Student: Here is the target, a Sel1 repeat family protein from Morganella: MHNRGLRMRYGDNDMNLKPAGILLMSLFMAPYAAAESGGLPPEVVQLQQQAQSGEAQAQYQLAVRYLRGDGVEKNEAQAVTWLEKSAAQHNADALYVLGSLYAHGNGVTEDKNKAVEFYDKAREQNHPGAQYMLGIMYLEGKYVAPNYKYARYLIGEACKGGADGACDAYSRLPPP

And the starting design, a 65-residue minibinder: SEEEEDEKLSEFFKRAREVAEKNGDITFEEFLFIYKKALGREPDREELEDLHELYLILRRIYNSL

Backbone model:
Amino acid sequence: MHNRGLRMRYGDNDMNLKPAGILLMSLFMAPYAAAESGGLPPEVVQLQQQAQSGEAQAQYQLAVRYLRGDGVEKNEAQAVTWLEKSAAQHNADALYVLGSLYAHGNGVTEDKNKAVEFYDKAREQNHPGAQYMLGIMYLEGKYVAPNYKYARYLIGEACKGGADGACDAYSRLPPP
Amino acid sequence: SEEEEDEKLSEFFKRAREVAEKNGDITFEEFLFIYKKALGREPDREELEDLHELYLILRRIYNSL
Repeated sequence: MHNRGLRMRYGDNDMNLKPAGILLMSLFMAPYAAAESGGLPPEVVQLQQQAQSGEAQAQYQLAVRYLRGDGVEKNEAQAVTWLEKSAAQHNADALYVLGSLYAHGNGVTEDKNKAVEFYDKAREQNHPGAQYMLGIMYLEGKYVAPNYKYARYLIGEACKGGADGACDAYSRLPPP
Repeated sequence: SEEEEDEKLSEFFKRAREVAEKNGDITFEEFLFIYKKALGREPDREELEDLHELYLILRRIYNSL
């Protein structure tokens, strides 16, 4: 819903079109061509500049916009590129999102070992989303050997950190 | 012991996920059956309510990630 609304502000049709589909280069390019970098929302232009200068949080935030198609056309491959740069600087949010992308094969080839590795790096920084996802993995033995005690610990820590849904999950786990 | 209970719970959740993957879905009745077999006991009413909500939470996680 919110994501769908954003497609319309770029002339329509994408586009516009389309479904507008791939449009012809000449006539339908005027809004995009005339508005290439300078027609992007000012906050996206600012974010691009900050990301290009090496700011890890800006790199992460720009990647999220590419995943959502928020102010830019949705592009998972471009998102992965920015996430890798942000994660190389140990940004916990970027590490967490890369873990999710590798777990599902979005913009990258699915790779269970990388998914666990990135989630664990984010967990080392107490990232609540990573704690929650790893907790579920240990709970069900997905990609890792099952370990209920550790799973319950991680889900509890995720709840303390405010991960969405983690407190409800934690309260429903069978008691020790 | 507490360690034995944790191992039974680990086996329960692992089995439930395996059934869901093999069959493409799992019903709460199947989830509950696996719980009873793994733990060797019946859940009480509060436990049963918590298991049902946990079942719904776990299904939602896999469907909406």

How does it sit?

Tutor: Every structure and outcome here is computed, not measured. On the binder's first helix, Leu9 and Phe13 lie against target Tyr148 and Pro174, while Ser10 and Arg17 hydrogen-bond to the target's backbone. On its third helix, Asp50 pairs with target Arg172, Ile61 meets target Ile136, and Tyr62 hydrogen-bonds to target Glu140.

Student: In the first trial, do the mutations Ser10→Gly and Phe13→Val make a better binder?

Tutor: No, it is predicted to be far poorer, with no reliable placement. Ser10 bonds to the backbone of target Tyr148, and Phe13 covers target Leu139, Tyr148 and Pro174. Glycine has no hydroxyl and valine has little reach, so either could be responsible.

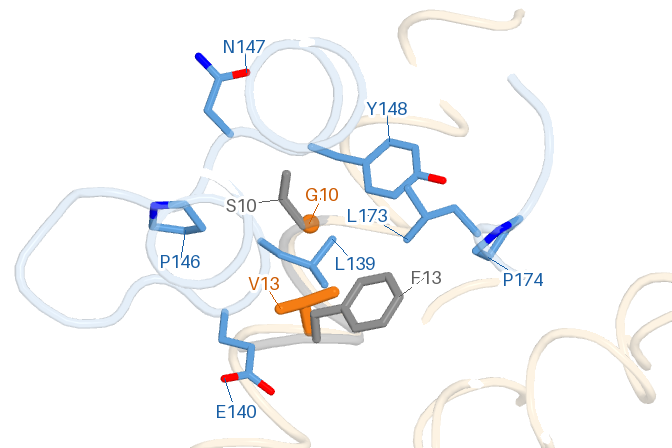
Phe13→Val and Ser10→Gly, overlaid on the earlier pose near target Leu139, Pro146 and Tyr148, with old side chains gray, new ones orange and target residues blue. Each close-up shows one of several predicted models, with close polar atoms joined by dashes; the description keeps to bonds found in a majority of the models.

Student: Are Tyr55→Trp and Ile61→Phe tolerated without loss of affinity?

Tutor: Yes, and predicted affinity even improves, making this the incumbent, our best design so far. Where Ile61 reaches only target Ile136, phenylalanine also spans Tyr132 and Met133. Fuller coverage of that hydrophobic patch is the likely reason, since neither residue at 55 keeps contact with the target, though the mutations aren't separated. Binder Glu21 also gains a salt bridge to target Lys142, and binder Ser64 a backbone hydrogen bond to target His104.

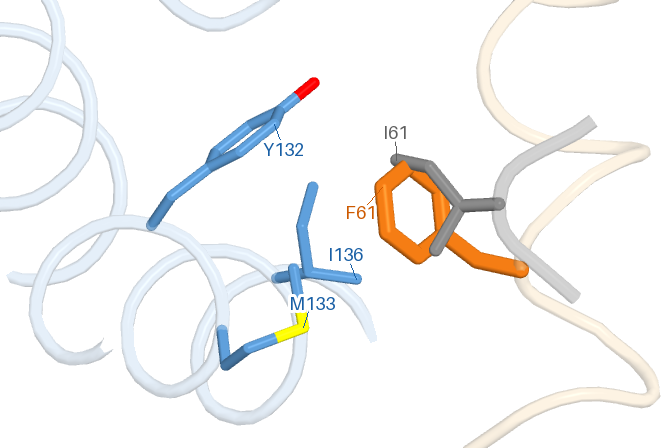
Ile61→Phe beside target Tyr132, Met133 and Ile136.

Student: If Phe13→Ile and Arg17→Asn were the only differences from the incumbent, would binding stay the same?

Tutor: No, it is predicted to fall sharply, and the complex becomes uncertain. Isoleucine is hydrophobic but lacks the broad ring of Phe13. Asparagine may be too short to replace Arg17, which bonds to the backbone at target Glu140 and Gly141.

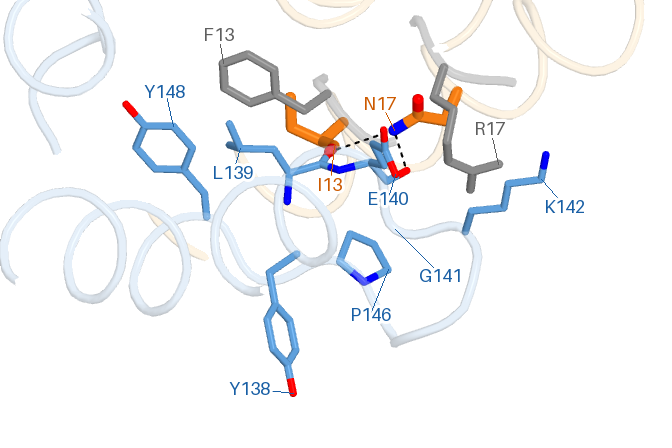
Phe13→Ile and Arg17→Asn near target Leu139, Glu140, Gly141 and Tyr148.

Student: What affinity change is expected for Glu2→Phe with Leu9→Phe?

Tutor: None to speak of, so the incumbent stays. Phe2 rests on target Pro176, which the glutamate only brushes, while Phe9 meets target Tyr148 and Pro174 just as leucine does. Extra hydrophobic bulk apparently adds little here.

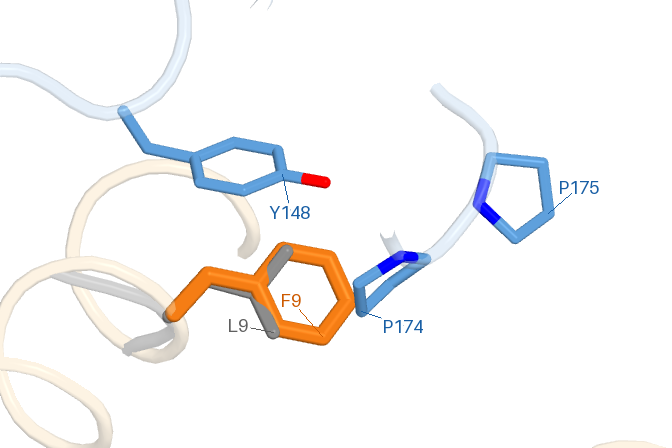
Leu9→Phe beside target Tyr148, Pro174 and Pro175.

Student: If we swap in Asp6→Ser and Lys14→Val, does the binder hold on any differently?

Tutor: Yes, it is predicted to hold on better, and becomes the incumbent. Position 6 shifts from target Tyr148 to Lys149. Lys14 only skims the target, whereas valine settles against target Glu140 and Pro146, although binder Phe13 loses touch with target Pro174. A compact nonpolar group may suit that proline better than a flexible, charged one, but either mutation could supply the gain.

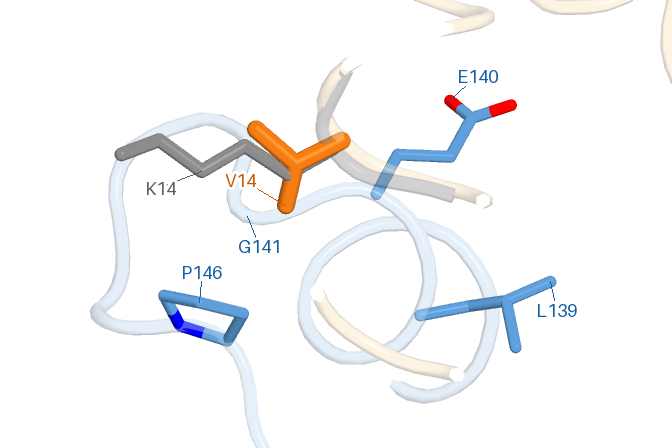
Lys14→Val near target Leu139, Glu140 and Pro146.

Student: Do Arg60→Val and Tyr62→Phe give a better binder than the incumbent?

Tutor: No, a poorer one is predicted. Position 60 has no lasting contact either way, and Phe62 leans on target Glu140 as tyrosine does, so the contacts don't explain it. Losing the hydroxyl could matter, as could valine's weaker preference for helices.

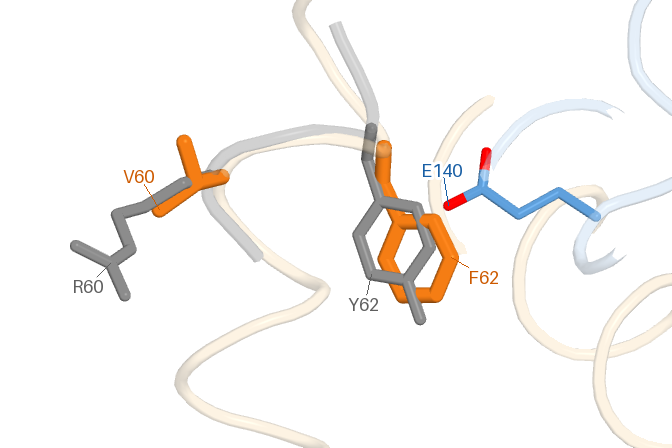
Tyr62→Phe and Arg60→Val, with target Glu140.

Student: Are Leu9→Tyr and Lys36→Arg tolerated?

Tutor: Yes, with predicted affinity essentially unchanged. Tyrosine keeps leucine's partners, target Tyr148 and Pro174. Position 36, on the binder's second helix, stays positive and stays out of the interface.

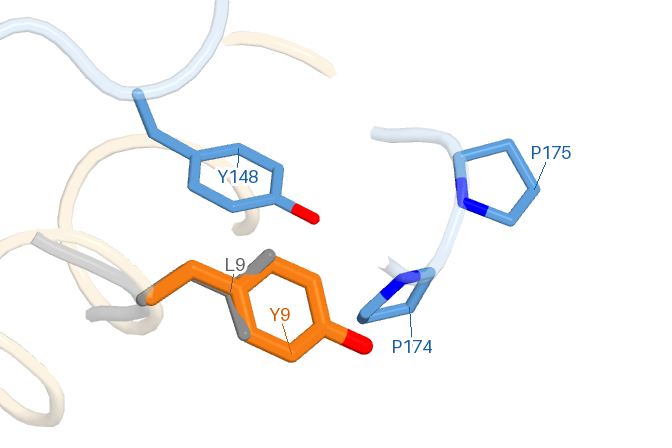
Leu9→Tyr beside target Tyr148, Pro174 and Pro175.

Student: With only Phe13→Ser and Glu53→Asp, would binding remain the same?

Tutor: No, a large decrease is predicted, with no dependable binding arrangement. Small, polar serine is ill-suited to cover target Leu139, Tyr148 and Leu173 as Phe13 now does. Glu53 lies along target Arg172, near negatively charged Asp168, and shortening it may also hurt. Still, replacing Phe13 is common to the steep losses so far.

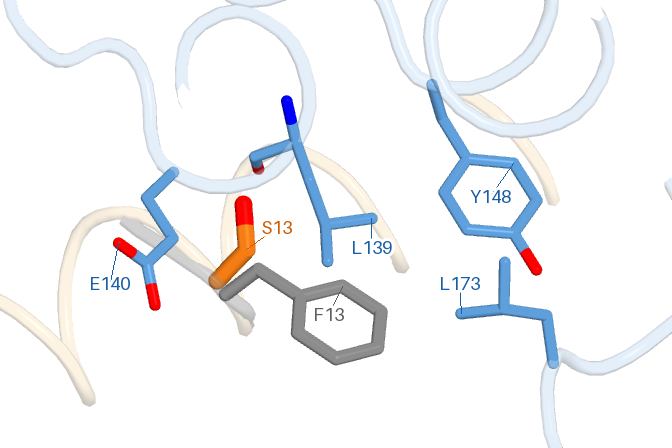
Phe13→Ser, overlaid on the earlier pose near target Leu139, Tyr148 and Leu173.

Student: What is the expected affinity change for Glu11→Arg with Arg60→Val?

Tutor: A decrease. Neither position engages the target steadily, before or after. Arg60→Val has now appeared in two weaker variants, which suggests a cost within the binder, perhaps to its helix, but it is never tried alone.

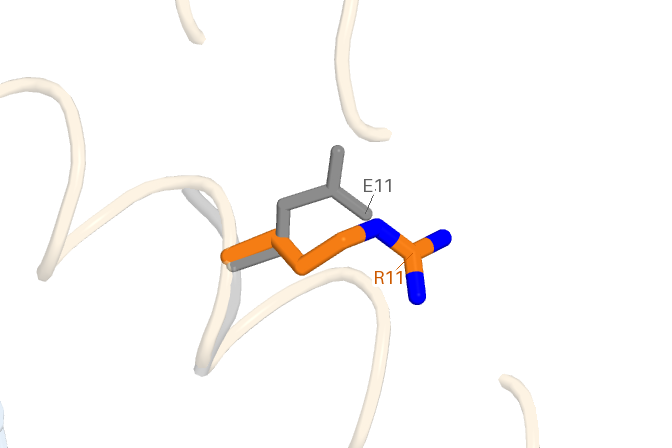
Glu11→Arg, with no target residue close enough to draw.

Student: Does swapping in Leu9→Tyr and Lys37→Glu change the binder's hold?

Tutor: Not really; the prediction is much as before. Tyr9 again lies against target Tyr148 and Pro174. The charge reversal at 37 is outside the interface, which probably explains its tolerance.

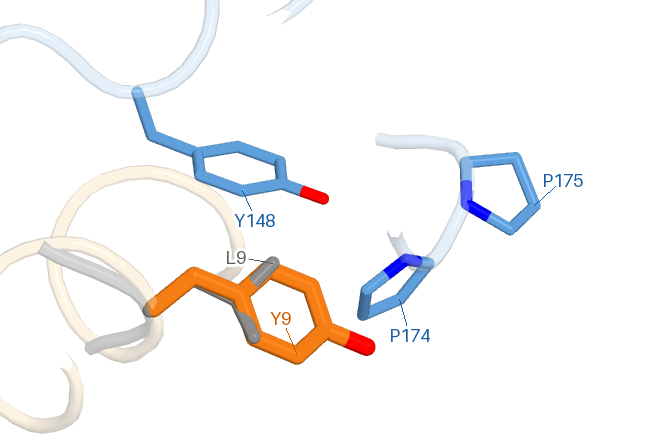
Leu9→Tyr near target Tyr148 and Pro174.

Student: Is the version with Glu3→Asp and Arg45→Glu a better binder?

Tutor: No, the two are predicted to be on par. Asp3 forms a salt bridge with target Lys149, which Glu3 only grazes, and position 45 remains uninvolved. An ion pair near a chain end may earn little because water competes for both charges.

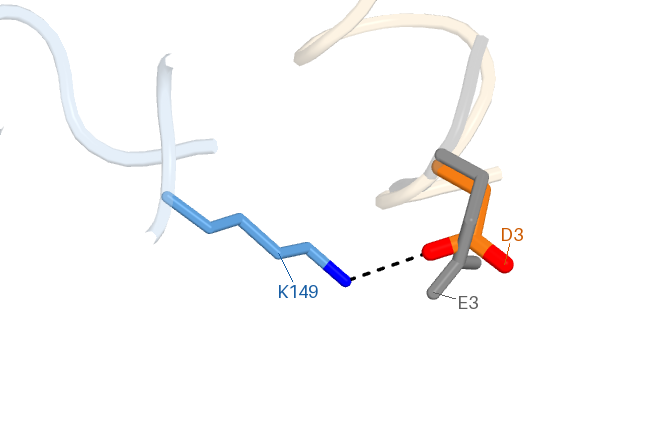
Glu3→Asp beside target Lys149.

Student: Can the binder take Leu9→Tyr and Arg45→Glu without losing affinity?

Tutor: Yes, predicted affinity holds level. Position 9 keeps target Tyr148 and Pro174, and 45 again finds no regular partner. With different companions giving the same result, tyrosine at 9 looks neutral.

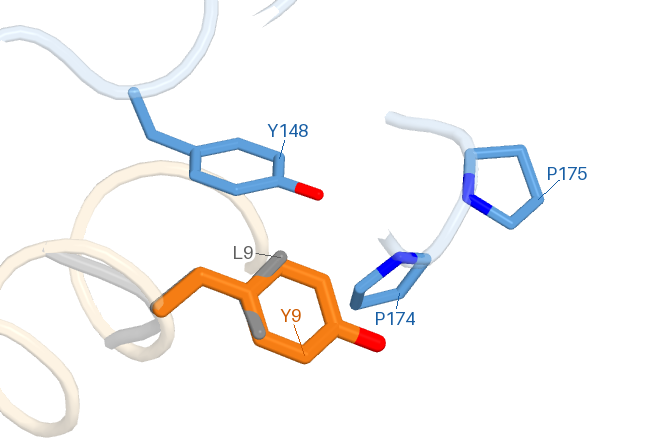
Leu9→Tyr with target Tyr148, Pro174 and Pro175.

Student: If Ser6→Arg and Tyr62→Ala were the only differences, would binding be unchanged?

Tutor: No, it is predicted to drop steeply, and the binder cannot be placed with confidence. Ser6 sits against target Lys149, where arginine could bring crowding and charge repulsion. Alanine removes the ring that rests on target Glu140. Either or both may be at fault.

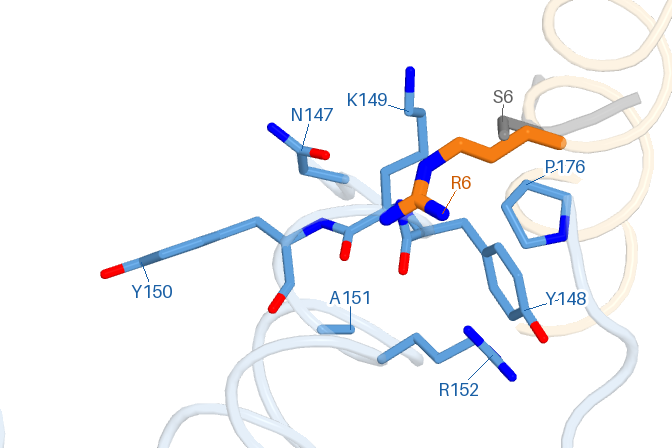
Ser6→Arg, overlaid on the earlier pose near target Tyr148, Lys149 and Arg152.

Student: What should we expect of affinity with Leu58→Met and Leu65→Tyr?

Tutor: No appreciable predicted change. Met58 keeps leucine's contact with target Leu139 and adds Ile136 and Glu140. Tyr65 gains hydrogen bonds to target Glu140 and His104, but gives up Leu65's contact with Met133 and its backbone bonds to Lys142 and Tyr143. The gains and losses may simply cancel.

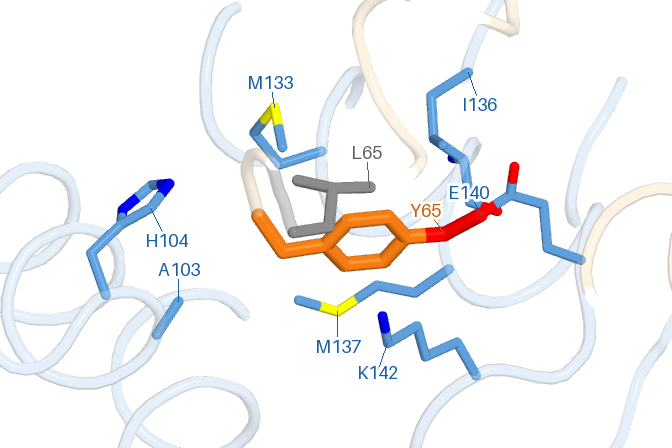
Leu65→Tyr among target His104, Ile136, Met137, Glu140 and Lys142.

Student: With Leu9→Ile and Ser64→Gly swapped in, is the hold any different?

Tutor: Not really, according to the prediction. Isoleucine still meets target Tyr148 and Pro174. Gly64 keeps the hydrogen bond to target His104, which uses the binder's backbone and so needs no serine side chain. Elsewhere, binder Phe13 regains target Pro174, while binder Leu65 loses its bond to target Lys142.

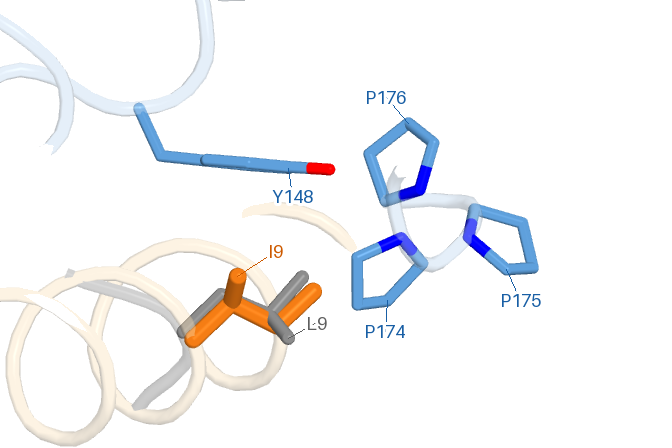
Leu9→Ile near target Tyr148, Pro174 and Pro176.

Student: Do Val14→Gly and Tyr62→Gln improve on the incumbent?

Tutor: No, they are predicted to make a poorer binder. Glycine loses valine's contact with target Pro146 and only brushes Leu139 and Glu140, while Gln62 drifts off target Glu140. The salt bridge from binder Glu21 to target Lys142 also goes. Binder Ser10, Phe13 and Arg17 pick up contacts, apparently too little to compensate.

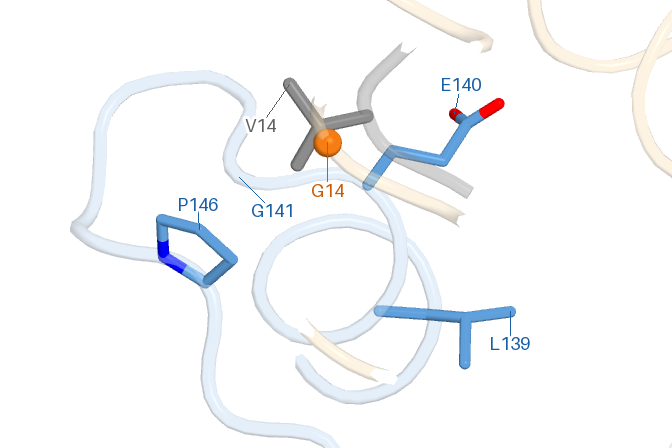
Val14→Gly near target Leu139, Glu140 and Pro146.

Student: Are Asp50→Trp and Glu53→Gln tolerated without loss of affinity?

Tutor: No, a great deal of predicted affinity is lost. Trp50 meets target Pro174 in place of the aspartate's salt bridge to Arg172, and binder Leu54 loses target Leu173. Gln53 still touches target Arg172 and removes the like-charge pairing with Asp168, yet the variant suffers. I infer that Arg172 favors an acidic partner, though tryptophan's bulk may also disturb the fit.

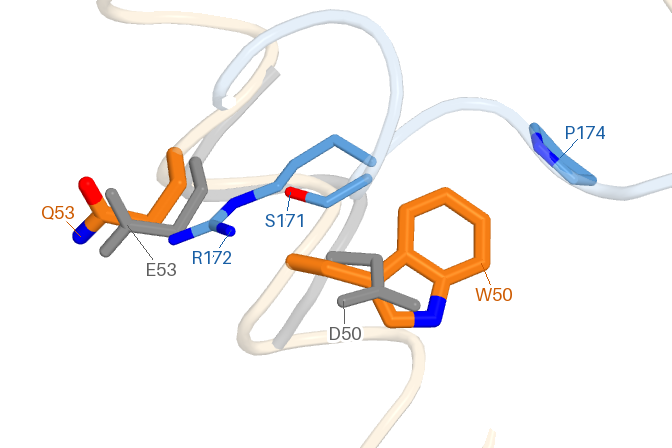
Asp50→Trp and Glu53→Gln near target Ser171, Arg172 and Pro174.

Student: With just Phe61→Val and Ser64→Pro, would binding remain the same?

Tutor: No, it is predicted to weaken greatly. Valine only grazes target Ile136, leaving Tyr132 and Met133 uncovered. Proline, which restricts the backbone and lacks an amide hydrogen, loses the bond to target His104. Binder Leu58 and Leu65 also shed contacts, although Tyr62 gains a hydrogen bond to target Glu140. This fits a preference for a large side chain at 61, but proline may share the blame.

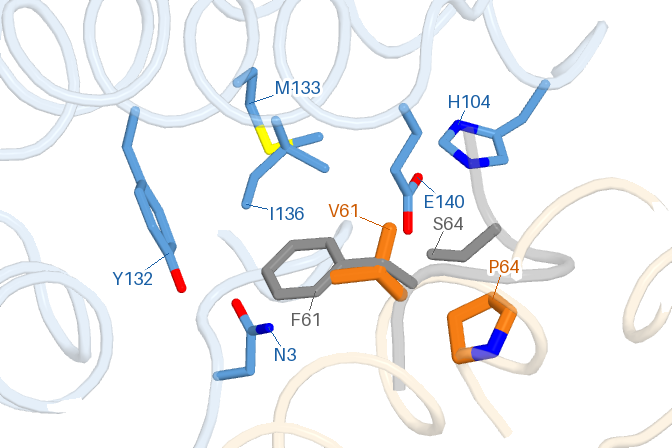
Phe61→Val and Ser64→Pro near target His104, Tyr132, Met133 and Ile136.

Student: Which design is best overall?

Tutor: The one carrying Asp6→Ser, Lys14→Val, Tyr55→Trp and Ile61→Phe. It is predicted to bind far better than the start, with a confidently modelled interface: SEEEESEKLSEFFVRAREVAEKNGDITFEEFLFIYKKALGREPDREELEDLHELWLILRRFYNSL

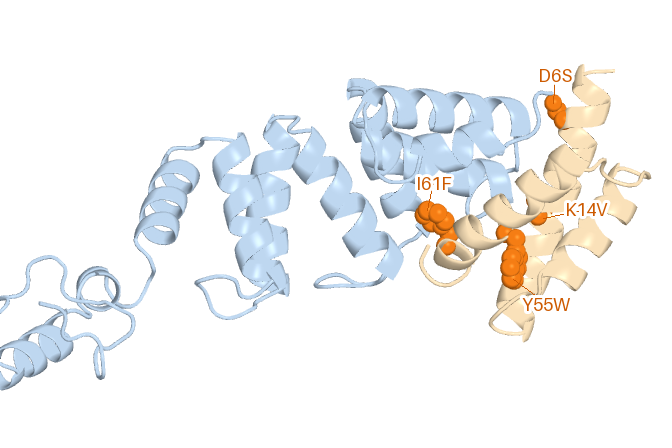
The final complex, with the target pale blue, the binder pale orange and side chains that differ from the start as orange spheres.

Student: So what does this target want from a binder?

Tutor: Since the mutations come in pairs, the roles of single residues are inferences. The predictions favor aromatic rings on two hydrophobic patches: binder Phe13 on target Leu139, Tyr148 and Leu173, and binder Phe61 on target Tyr132, Met133 and Ile136. They favor an acidic Asp50 facing target Arg172, and Tyr62 against target Glu140. Along the first helix, the preferred design has a small Ser6 by target Lys149, a compact nonpolar Val14 by target Pro146, and Ser10 and Arg17 bonding to the target's backbone.

Position 9 accepts aliphatic or aromatic side chains, and charge reversals at 37 and 45 appear harmless. The predictions argue against shrinking 13 or 61, removing the acids around target Arg172, or replacing Tyr62. They also counsel caution with arginine at 6, glycine at 10 or 14, asparagine at 17, proline at 64, and valine at 60, even though that position makes no lasting contact with the target.